# Reading a nanobody interface on acylphosphatase

The surface this nanobody covers on bacterial acylphosphatase is the exposed edge of a β-sheet and the helix beside it, where nonpolar side chains lie among charged ones. The structures here are computer models, and every binding outcome is predicted from them rather than measured.

The target: MDAQSTAEVRAHAFVHGRVQGVGFRNFVLQTARRLGLKGWARNRINGTVEVVAQGPKPAVEALLKALERGPALAYVTQVEVSWETPQPNEQTPFSLRATR

The starting nanobody: QVQLVESGGGLVQAGDSLRLSCAASGRTSSRYSMGWFRQALGKEREFVAVIRPGKIMLYYTDSVKGRFTISRDNAKNTVYLQMNSLKPEDTAVYYCARIAAASSDDVEDPSNVDYWGQGTQVTVSS

Computed backbone of the complex, before any changes:
Amino acid sequence: MDAQSTAEVRAHAFVHGRVQGVGFRNFVLQTARRLGLKGWARNRINGTVEVVAQGPKPAVEALLKALERGPALAYVTQVEVSWETPQPNEQTPFSLRATR
Amino acid sequence: QVQLVESGGGLVQAGDSLRLSCAASGRTSSRYSMGWFRQALGKEREFVAVIRPGKIMLYYTDSVKGRFTISRDNAKNTVYLQMNSLKPEDTAVYYCARIAAASSDDVEDPSNVDYWGQGTQVTVSS
Repeated sequence: MDAQSTAEVRAHAFVHGRVQGVGFRNFVLQTARRLGLKGWARNRINGTVEVVAQGPKPAVEALLKALERGPALAYVTQVEVSWETPQPNEQTPFSLRATR
Repeated sequence: QVQLVESGGGLVQAGDSLRLSCAASGRTSSRYSMGWFRQALGKEREFVAVIRPGKIMLYYTDSVKGRFTISRDNAKNTVYLQMNSLKPEDTAVYYCARIAAASSDDVEDPSNVDYWGQGTQVTVSS
């Protein structure tokens, strides 16, 4: 395996709690862009915030740690994370998607 | 000094549910990430699910997402794995694990486990 085997990881997370209507998606957007991550975030109808983040493992882990706290008005009760195969066509910059 | 004892395994049919329990003895495990790994016959032990201290961060391998739920009860020093919609591909020995404190960023790597349970067999027939 060459150095490319350490290039990117992809996390897919669902954030539970009082996490909608509290600036959570903008918190994620600003954090992810500061970290140089690909991916997106959106609200889900079930009340969660969905986050997909792809990039170097330390940067993805830093975003996941930030999700645990959230912005000041949020109250996070759970973050469910799954590791997925990186997508070669995942786009920059990190973006927000429509609620689903 | 820490012992992990799994229970709840067994033989079930596809679509059934099982709940695994892992009781930890000795030193409290509440400050450690705890989780489940599994090993199918002829394969390497693989990550299934991990729950970090504080019970907020939950990690899953992609193939069990939406079907398995990890939880912990710190008062009982016990970790649970609720397994719903079981498939034959879930057949394996399931091991409870405590992740070493220094390995907070690599909870999925079995080399970062400092204590393993004895394992409990889960067999899902088609």

Numbering runs sequentially along each chain, without an antibody scheme. At the start, the binder's CDR2 and adjoining framework form backbone hydrogen bonds with target V79 and V81. In the binder's CDR3, D106 makes a salt bridge with target K57, while D105 and E108 sit near the like-charged target E61.

Every edit is to the binder, and each design is built on and compared with the incumbent, the best design so far.

## CDR2 at the sheet edge, CDR3 at the helix

Which way do I56T and A100G shift affinity? Prediction: sharply downward.

Binder I56 rests against target E68, T77 and Q78, with its backbone bonded to V79, while A100 has no steady contact. The variant finds no reliable binding pose. Threonine's polarity may suit the site poorly, or glycine may loosen CDR3.

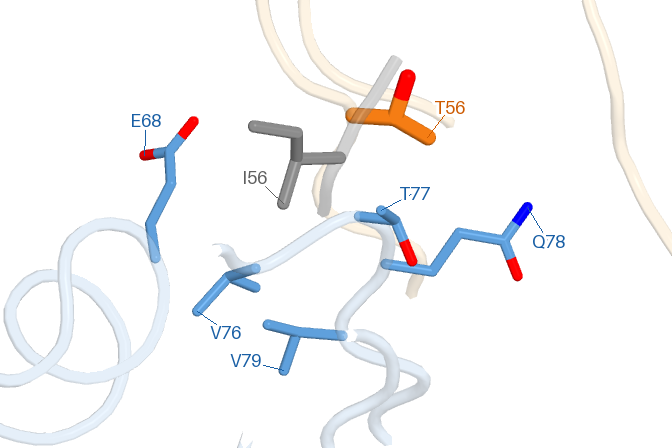
I56T laid onto the earlier pose near target E68 and V76 to V79, with the old side chain gray, the new one orange and target residues blue. Here and below, any dashes link polar atoms that lie close in one sampled model; the description keeps to bonds found in a majority of the models.

Good or bad for binding: I56R with D105L? Prediction: bad.

Binder R56 keeps the backbone link and gains a hydrogen bond to the backbone of target V76, but lets go of Q78. L105 removes a charge near target E61 and only grazes that residue. Apparently these gains do not pay for what is lost.

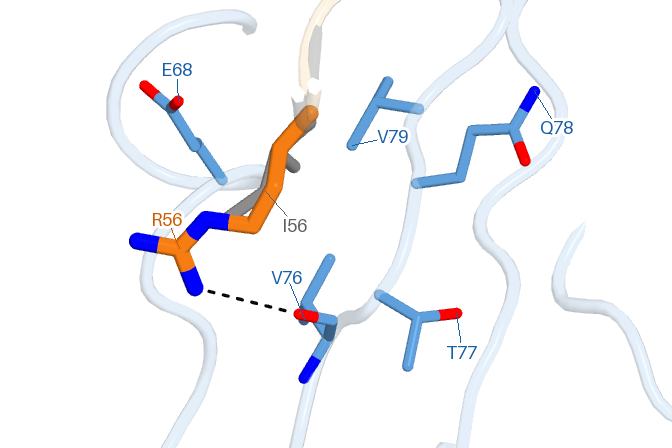
I56R beside target E68 and V76 to V79.

Does the D105T and V107F variant bind more tightly than the incumbent? Prediction: yes, more tightly.

Binder T105 lightly touches target K57 and E61, F107 goes from no steady contact to brushing target W83, and binder D62 settles against target E84. With so little new contact, relief of the repulsion between D105 and E61 is a plausible explanation, though neither edit is isolated. Both are carried forward.

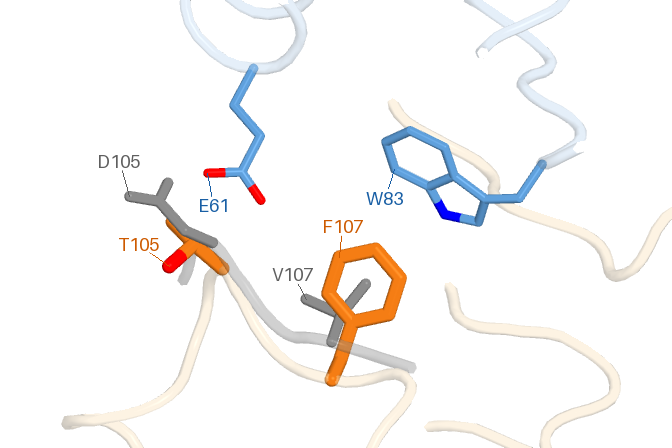
D105T and V107F with target E61 and W83.

## Side chains along the paired strand

In which direction do I56L and Y59N move affinity? Prediction: far downward.

No dependable pose emerges. Binder Y59 normally lies against target V81 and W83, a nonpolar surface that small, polar asparagine would cover poorly. Leucine also changes the branching at position 56, so the blame cannot be assigned.

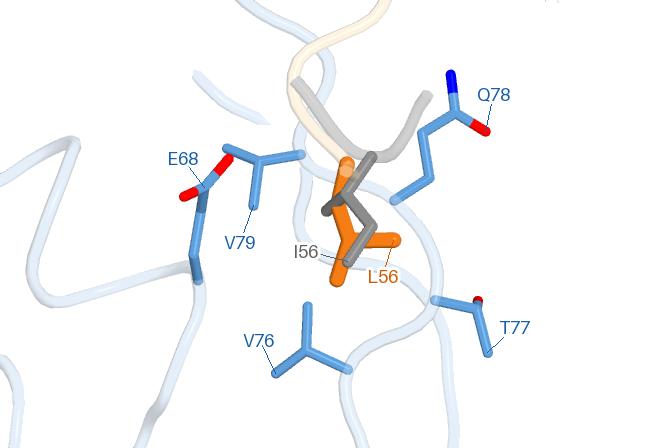
I56L beside target E68 and V76 to V79.

Are I56D and L58K good or bad for binding? Prediction: very bad.

Binder L58 lies across target Q78 and E80, its backbone bonded to V79 and V81. Lysine could in principle pair with E80, but aspartate at 56 would face the like-charged target E68. The model cannot place this variant with confidence.

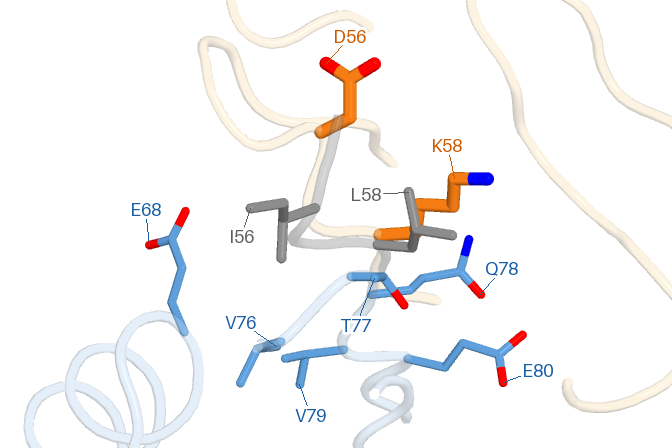
I56D and L58K laid onto the earlier pose, near target E68 and V76 to E80.

Do L58W and T105D enhance affinity? Prediction: no, they greatly diminish it.

The pose becomes uncertain. Aspartate restores the negative charge near target E61, but the starting design docks with that charge present. This casts suspicion on the tryptophan, which may be too bulky for leucine's place on the strand.

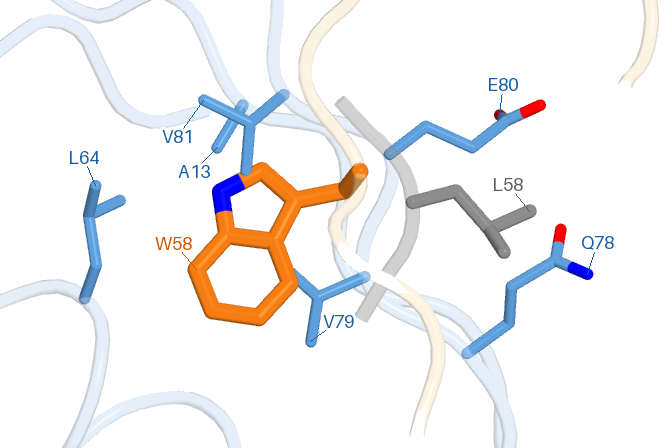
L58W laid onto the earlier pose, with target A13, L64 and Q78 to V81.

Where does affinity go with M57Y and Y59M? Prediction: steeply down.

Binder M57 reaches target L64, E68 and V79, bridging helix and strand. The variant puts a rigid ring there and removes the ring facing target V81 and W83. No convincing pose results, suggesting that shape matters as well as hydrophobicity.

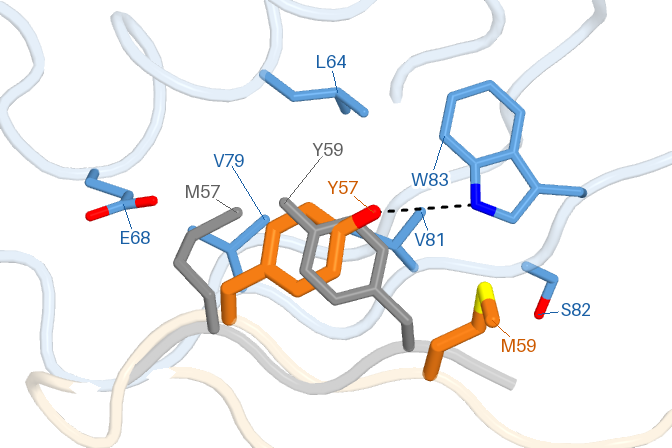
M57Y and Y59M with target L64, E68, V79 and V81 to W83.

Do M57A and T105F help or hurt binding? Prediction: they hurt.

Binder A57 retains target E68 but no longer reaches L64 or V79. F105 leans on target E61 and K65, binder R52 gains a salt bridge with target E68, and binder Y59 meets target L64. These additions probably cannot replace methionine's nonpolar contact.

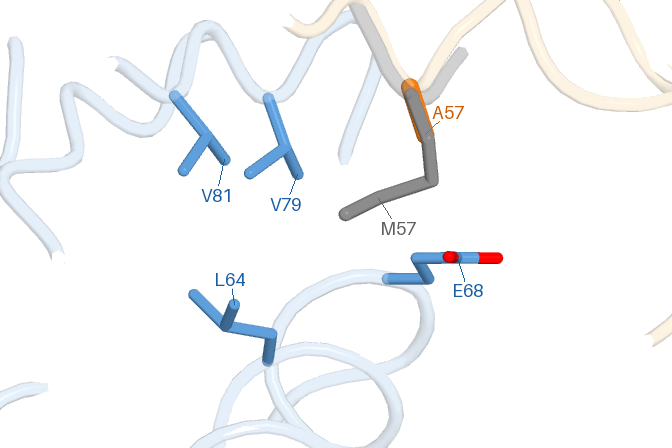
M57A with target L64, E68, V79 and V81.

## CDR3 beside target K57 and E61

Is affinity higher with S104P and E108I? Prediction: yes, higher.

In the incumbent, binder E108 has a salt bridge with target K57 and both hydrogen-bonds to and rests on W83. I108 trades all that for a faint touch on W83. However, P104 meets target E61, where serine had no steady contact, and binder T105 gains hydrogen bonds to K57 and, through its backbone, to E61. Proline may hold the loop in a useful shape, though the edits share the credit. Both join the incumbent.

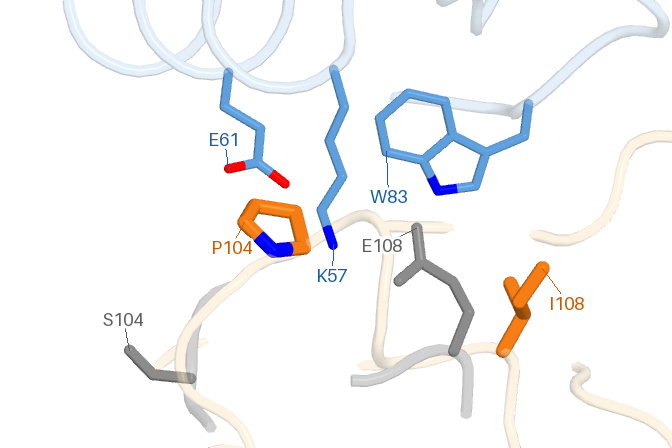
E108I and S104P with target K57, E61 and W83.

## The patch at target V81 and W83

Which way do Y59R and P104A push affinity? Prediction: strongly downward.

The variant has no trustworthy pose. Arginine brings charge to the nonpolar target V81 and W83, and alanine removes the proline ring from target E61. Either could be responsible.

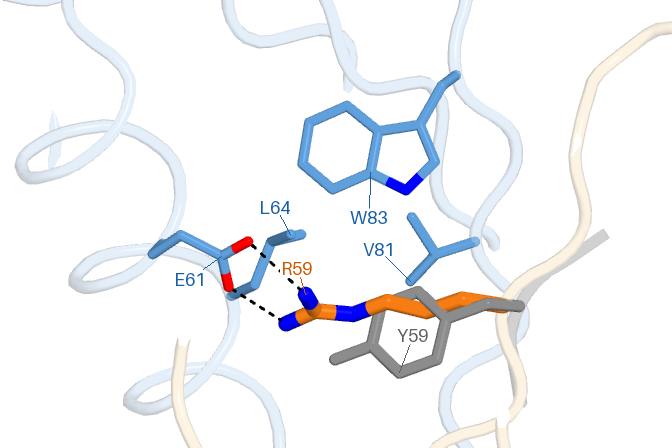
Y59R with target E61, L64, V81 and W83.

Good or bad for binding: Y59G with I108Y? Prediction: very bad.

Binder G59 scarcely reaches target V81 and loses W83. Y108 does settle against W83, but binder T105 loses its hydrogen bonds to target K57 and E61. A ring supplied from CDR3 seems unable to stand in for the one at 59.

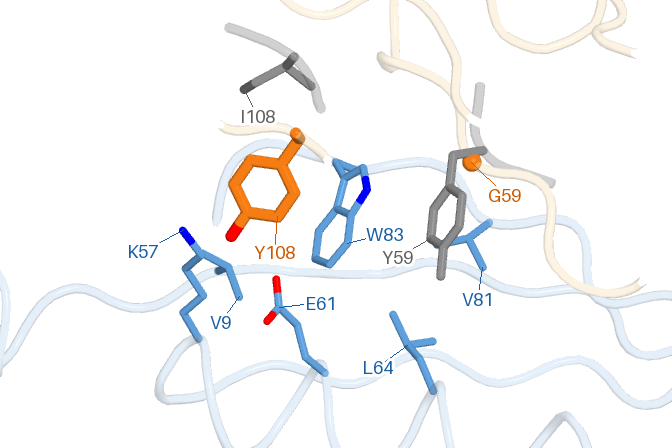
Y59G and I108Y with target V9, K57, E61, L64, V81 and W83.

Does the Y59V and S103R variant improve on the incumbent's affinity? Prediction: no, it is weaker.

Binder V59 still contacts target V81 and W83, while R103 loses serine's light touch on target K57 and E61. Despite new contacts from binder F47 and R52, binder I56, L58 and P104 lose target E68, E80 and E61, respectively. The smaller valine may seat the interface differently.

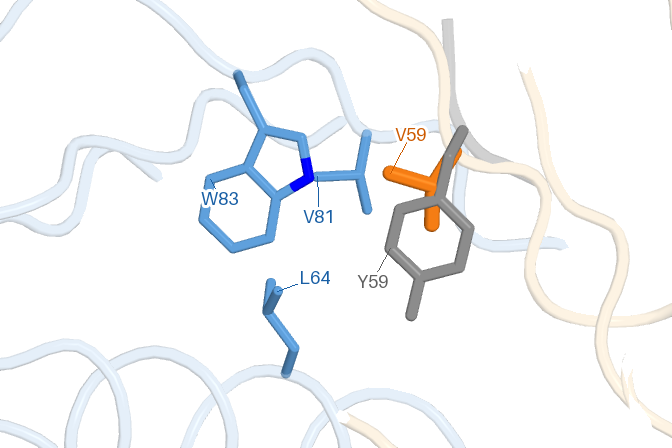
Y59V with target L64, V81 and W83.

How does affinity respond to Y59G and P104N? Prediction: it falls a long way.

Binder G59 only grazes target V81, and N104 only grazes target E61. Binder F107 moves onto target W83, but binder L58 and Y60 both lose target E80. Removing the tyrosine side chain may unsettle its neighbours along the strand.

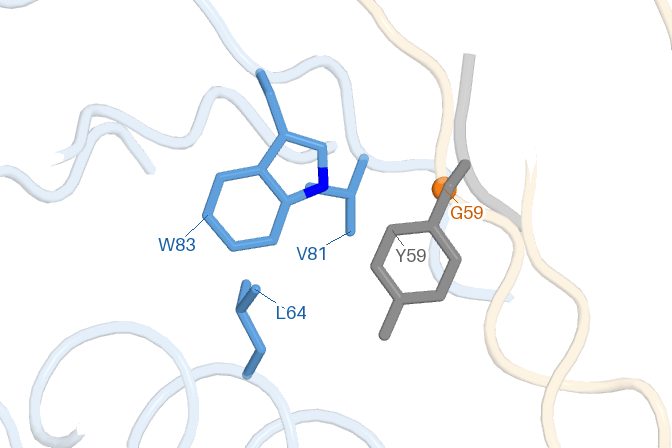
Y59G with target L64, V81 and W83.

Are Y59I and S103A favorable for binding? Prediction: no, strongly unfavorable.

Binder I59 keeps target V81 and W83, and A103 has no steady contact. Binder Y60 loses target E80, P104 loses target E61, and T105 loses its hydrogen bond to target K57. The contacts do not explain why the predicted drop exceeds that of the valine design.

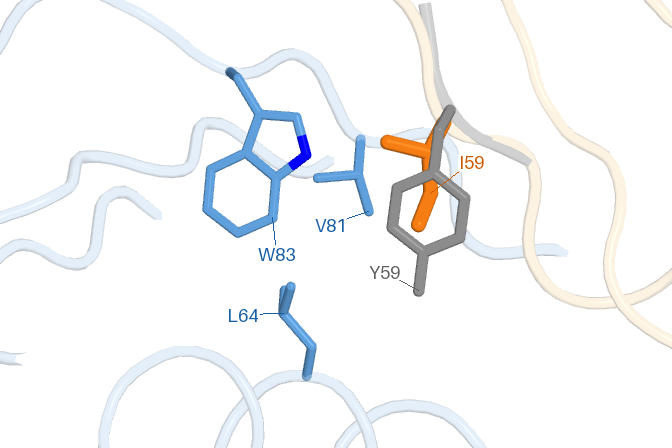
Y59I with target L64, V81 and W83.

## Along the strand and around target E68

Do I56V and D106E raise affinity? Prediction: no, it stays comparable.

Binder V56 reproduces isoleucine's contacts with target E68, T77, Q78 and V79, suggesting that a smaller nonpolar, β-branched residue suffices. E106 loses aspartate's salt bridge with target K57, and binder T105 loses its hydrogen bond there, at little apparent cost. The incumbent stays.

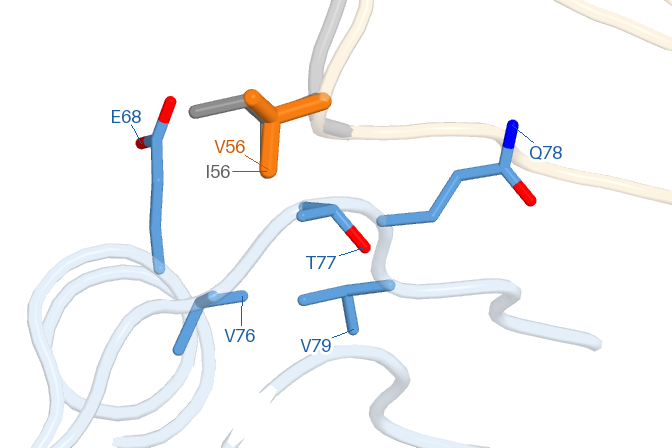
I56V beside target E68 and V76 to V79.

In which direction do L58Y and P104L take affinity? Prediction: sharply downward.

Binder Y58 keeps the backbone pairing and target Q78 but loses E80. L104 still contacts target E61 and adds a backbone hydrogen bond to it. These modest changes hardly explain so large an effect, though the loss of proline's rigidity may contribute.

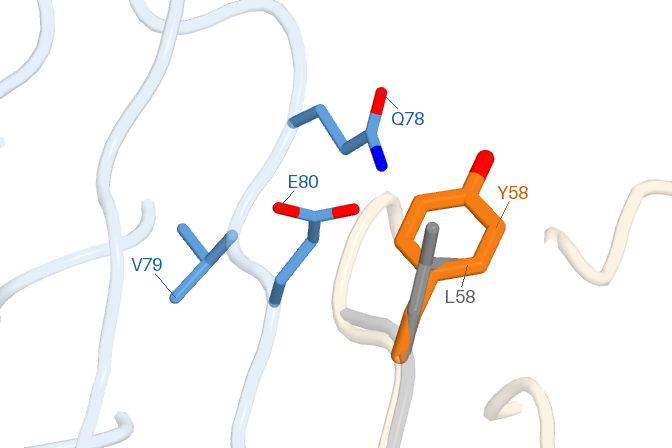
L58Y with target Q78, V79 and E80.

Good or bad for binding: R52N with A101S? Prediction: good.

Binder R52 has no steady contact in the incumbent, whereas the shorter N52 hydrogen-bonds to target E68. Position 101 makes no steady contact before or after. Binder K65 swaps its salt bridge with target E84 for a hydrogen bond to S82, and T105 loses its bond to target K57. Asparagine is the likelier contributor, but serine could act through loop shape. Both edits are kept.

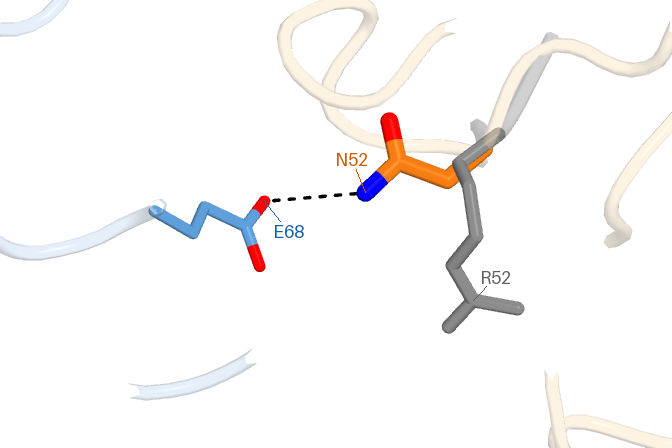
R52N beside target E68.

Does the L58G and S103T variant bind more strongly? Prediction: no, far more weakly.

The pose shifts. Binder G58 loses every steady contact, including the backbone bonds to target V79 and V81, and Y59 leaves target W83. T103 loses a faint touch on target E61. Glycine is flexible and a poor strand former, which could explain the lost pairing.

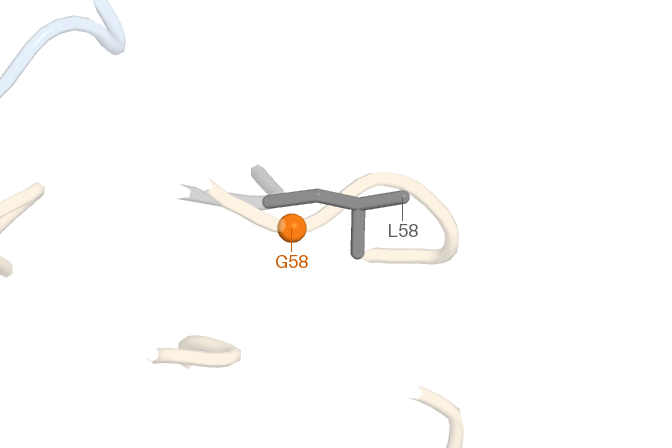
L58G, with the earlier binder laid onto the variant's pose and no target residues drawn.

Which way does affinity move with M57S and T105H? Prediction: downward.

Binder S57 hydrogen-bonds to target E68 but gives up L64 and V79. H105 reaches target V9 and keeps K57, W83 and the backbone bond to E61, but loses threonine's side-chain contact with E61. As with alanine, a short residue at 57 probably leaves nonpolar surface uncovered.

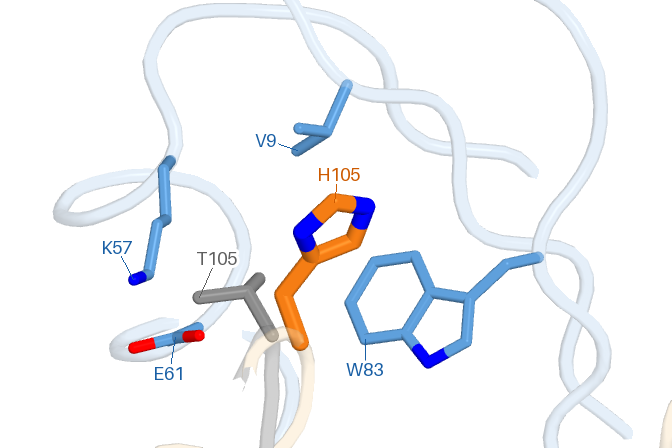
T105H with target V9, K57, E61 and W83.

## What the target wants

The best design carries R52N, A101S, S104P, D105T, V107F and E108I. It is predicted to bind far better than the start, with a confidently modelled interface.

Its sequence: QVQLVESGGGLVQAGDSLRLSCAASGRTSSRYSMGWFRQALGKEREFVAVINPGKIMLYYTDSVKGRFTISRDNAKNTVYLQMNSLKPEDTAVYYCARIASASPTDFIDPSNVDYWGQGTQVTVSS

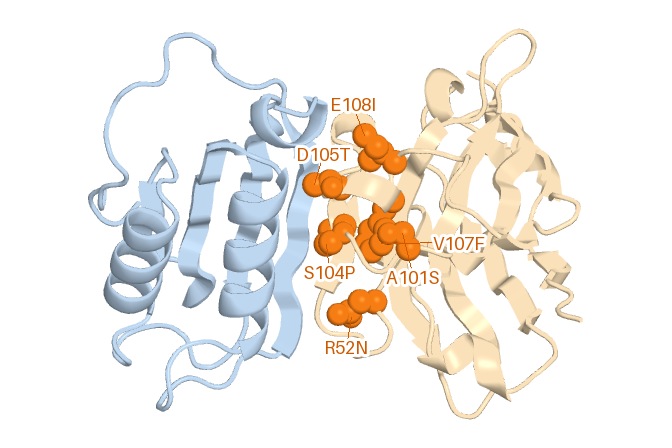
The final complex, with the target pale blue, the binder pale orange and side chains that differ from the start as orange spheres.

Because the edits come in pairs, preferences at single positions remain inferences. The predictions favor an intact binder strand from 56 to 60, paired with target V79 and V81. It wants isoleucine or valine at 56, a long, flexible methionine at 57 reaching target L64 and V79, leucine at 58 across Q78 and E80, and tyrosine at 59 over V81 and W83.

Facing the target's helix, the predictions favor neutral partners for its glutamates: asparagine at binder 52 for E68, and proline at 104 with threonine at 105 for E61. They argue against glycine or charge at 58 and 59, large rings at 57 and 58, short side chains at 57, and acidic residues at 56 and 105. New contacts elsewhere do not rescue the predicted affinity of designs that give up the strand's nonpolar fit.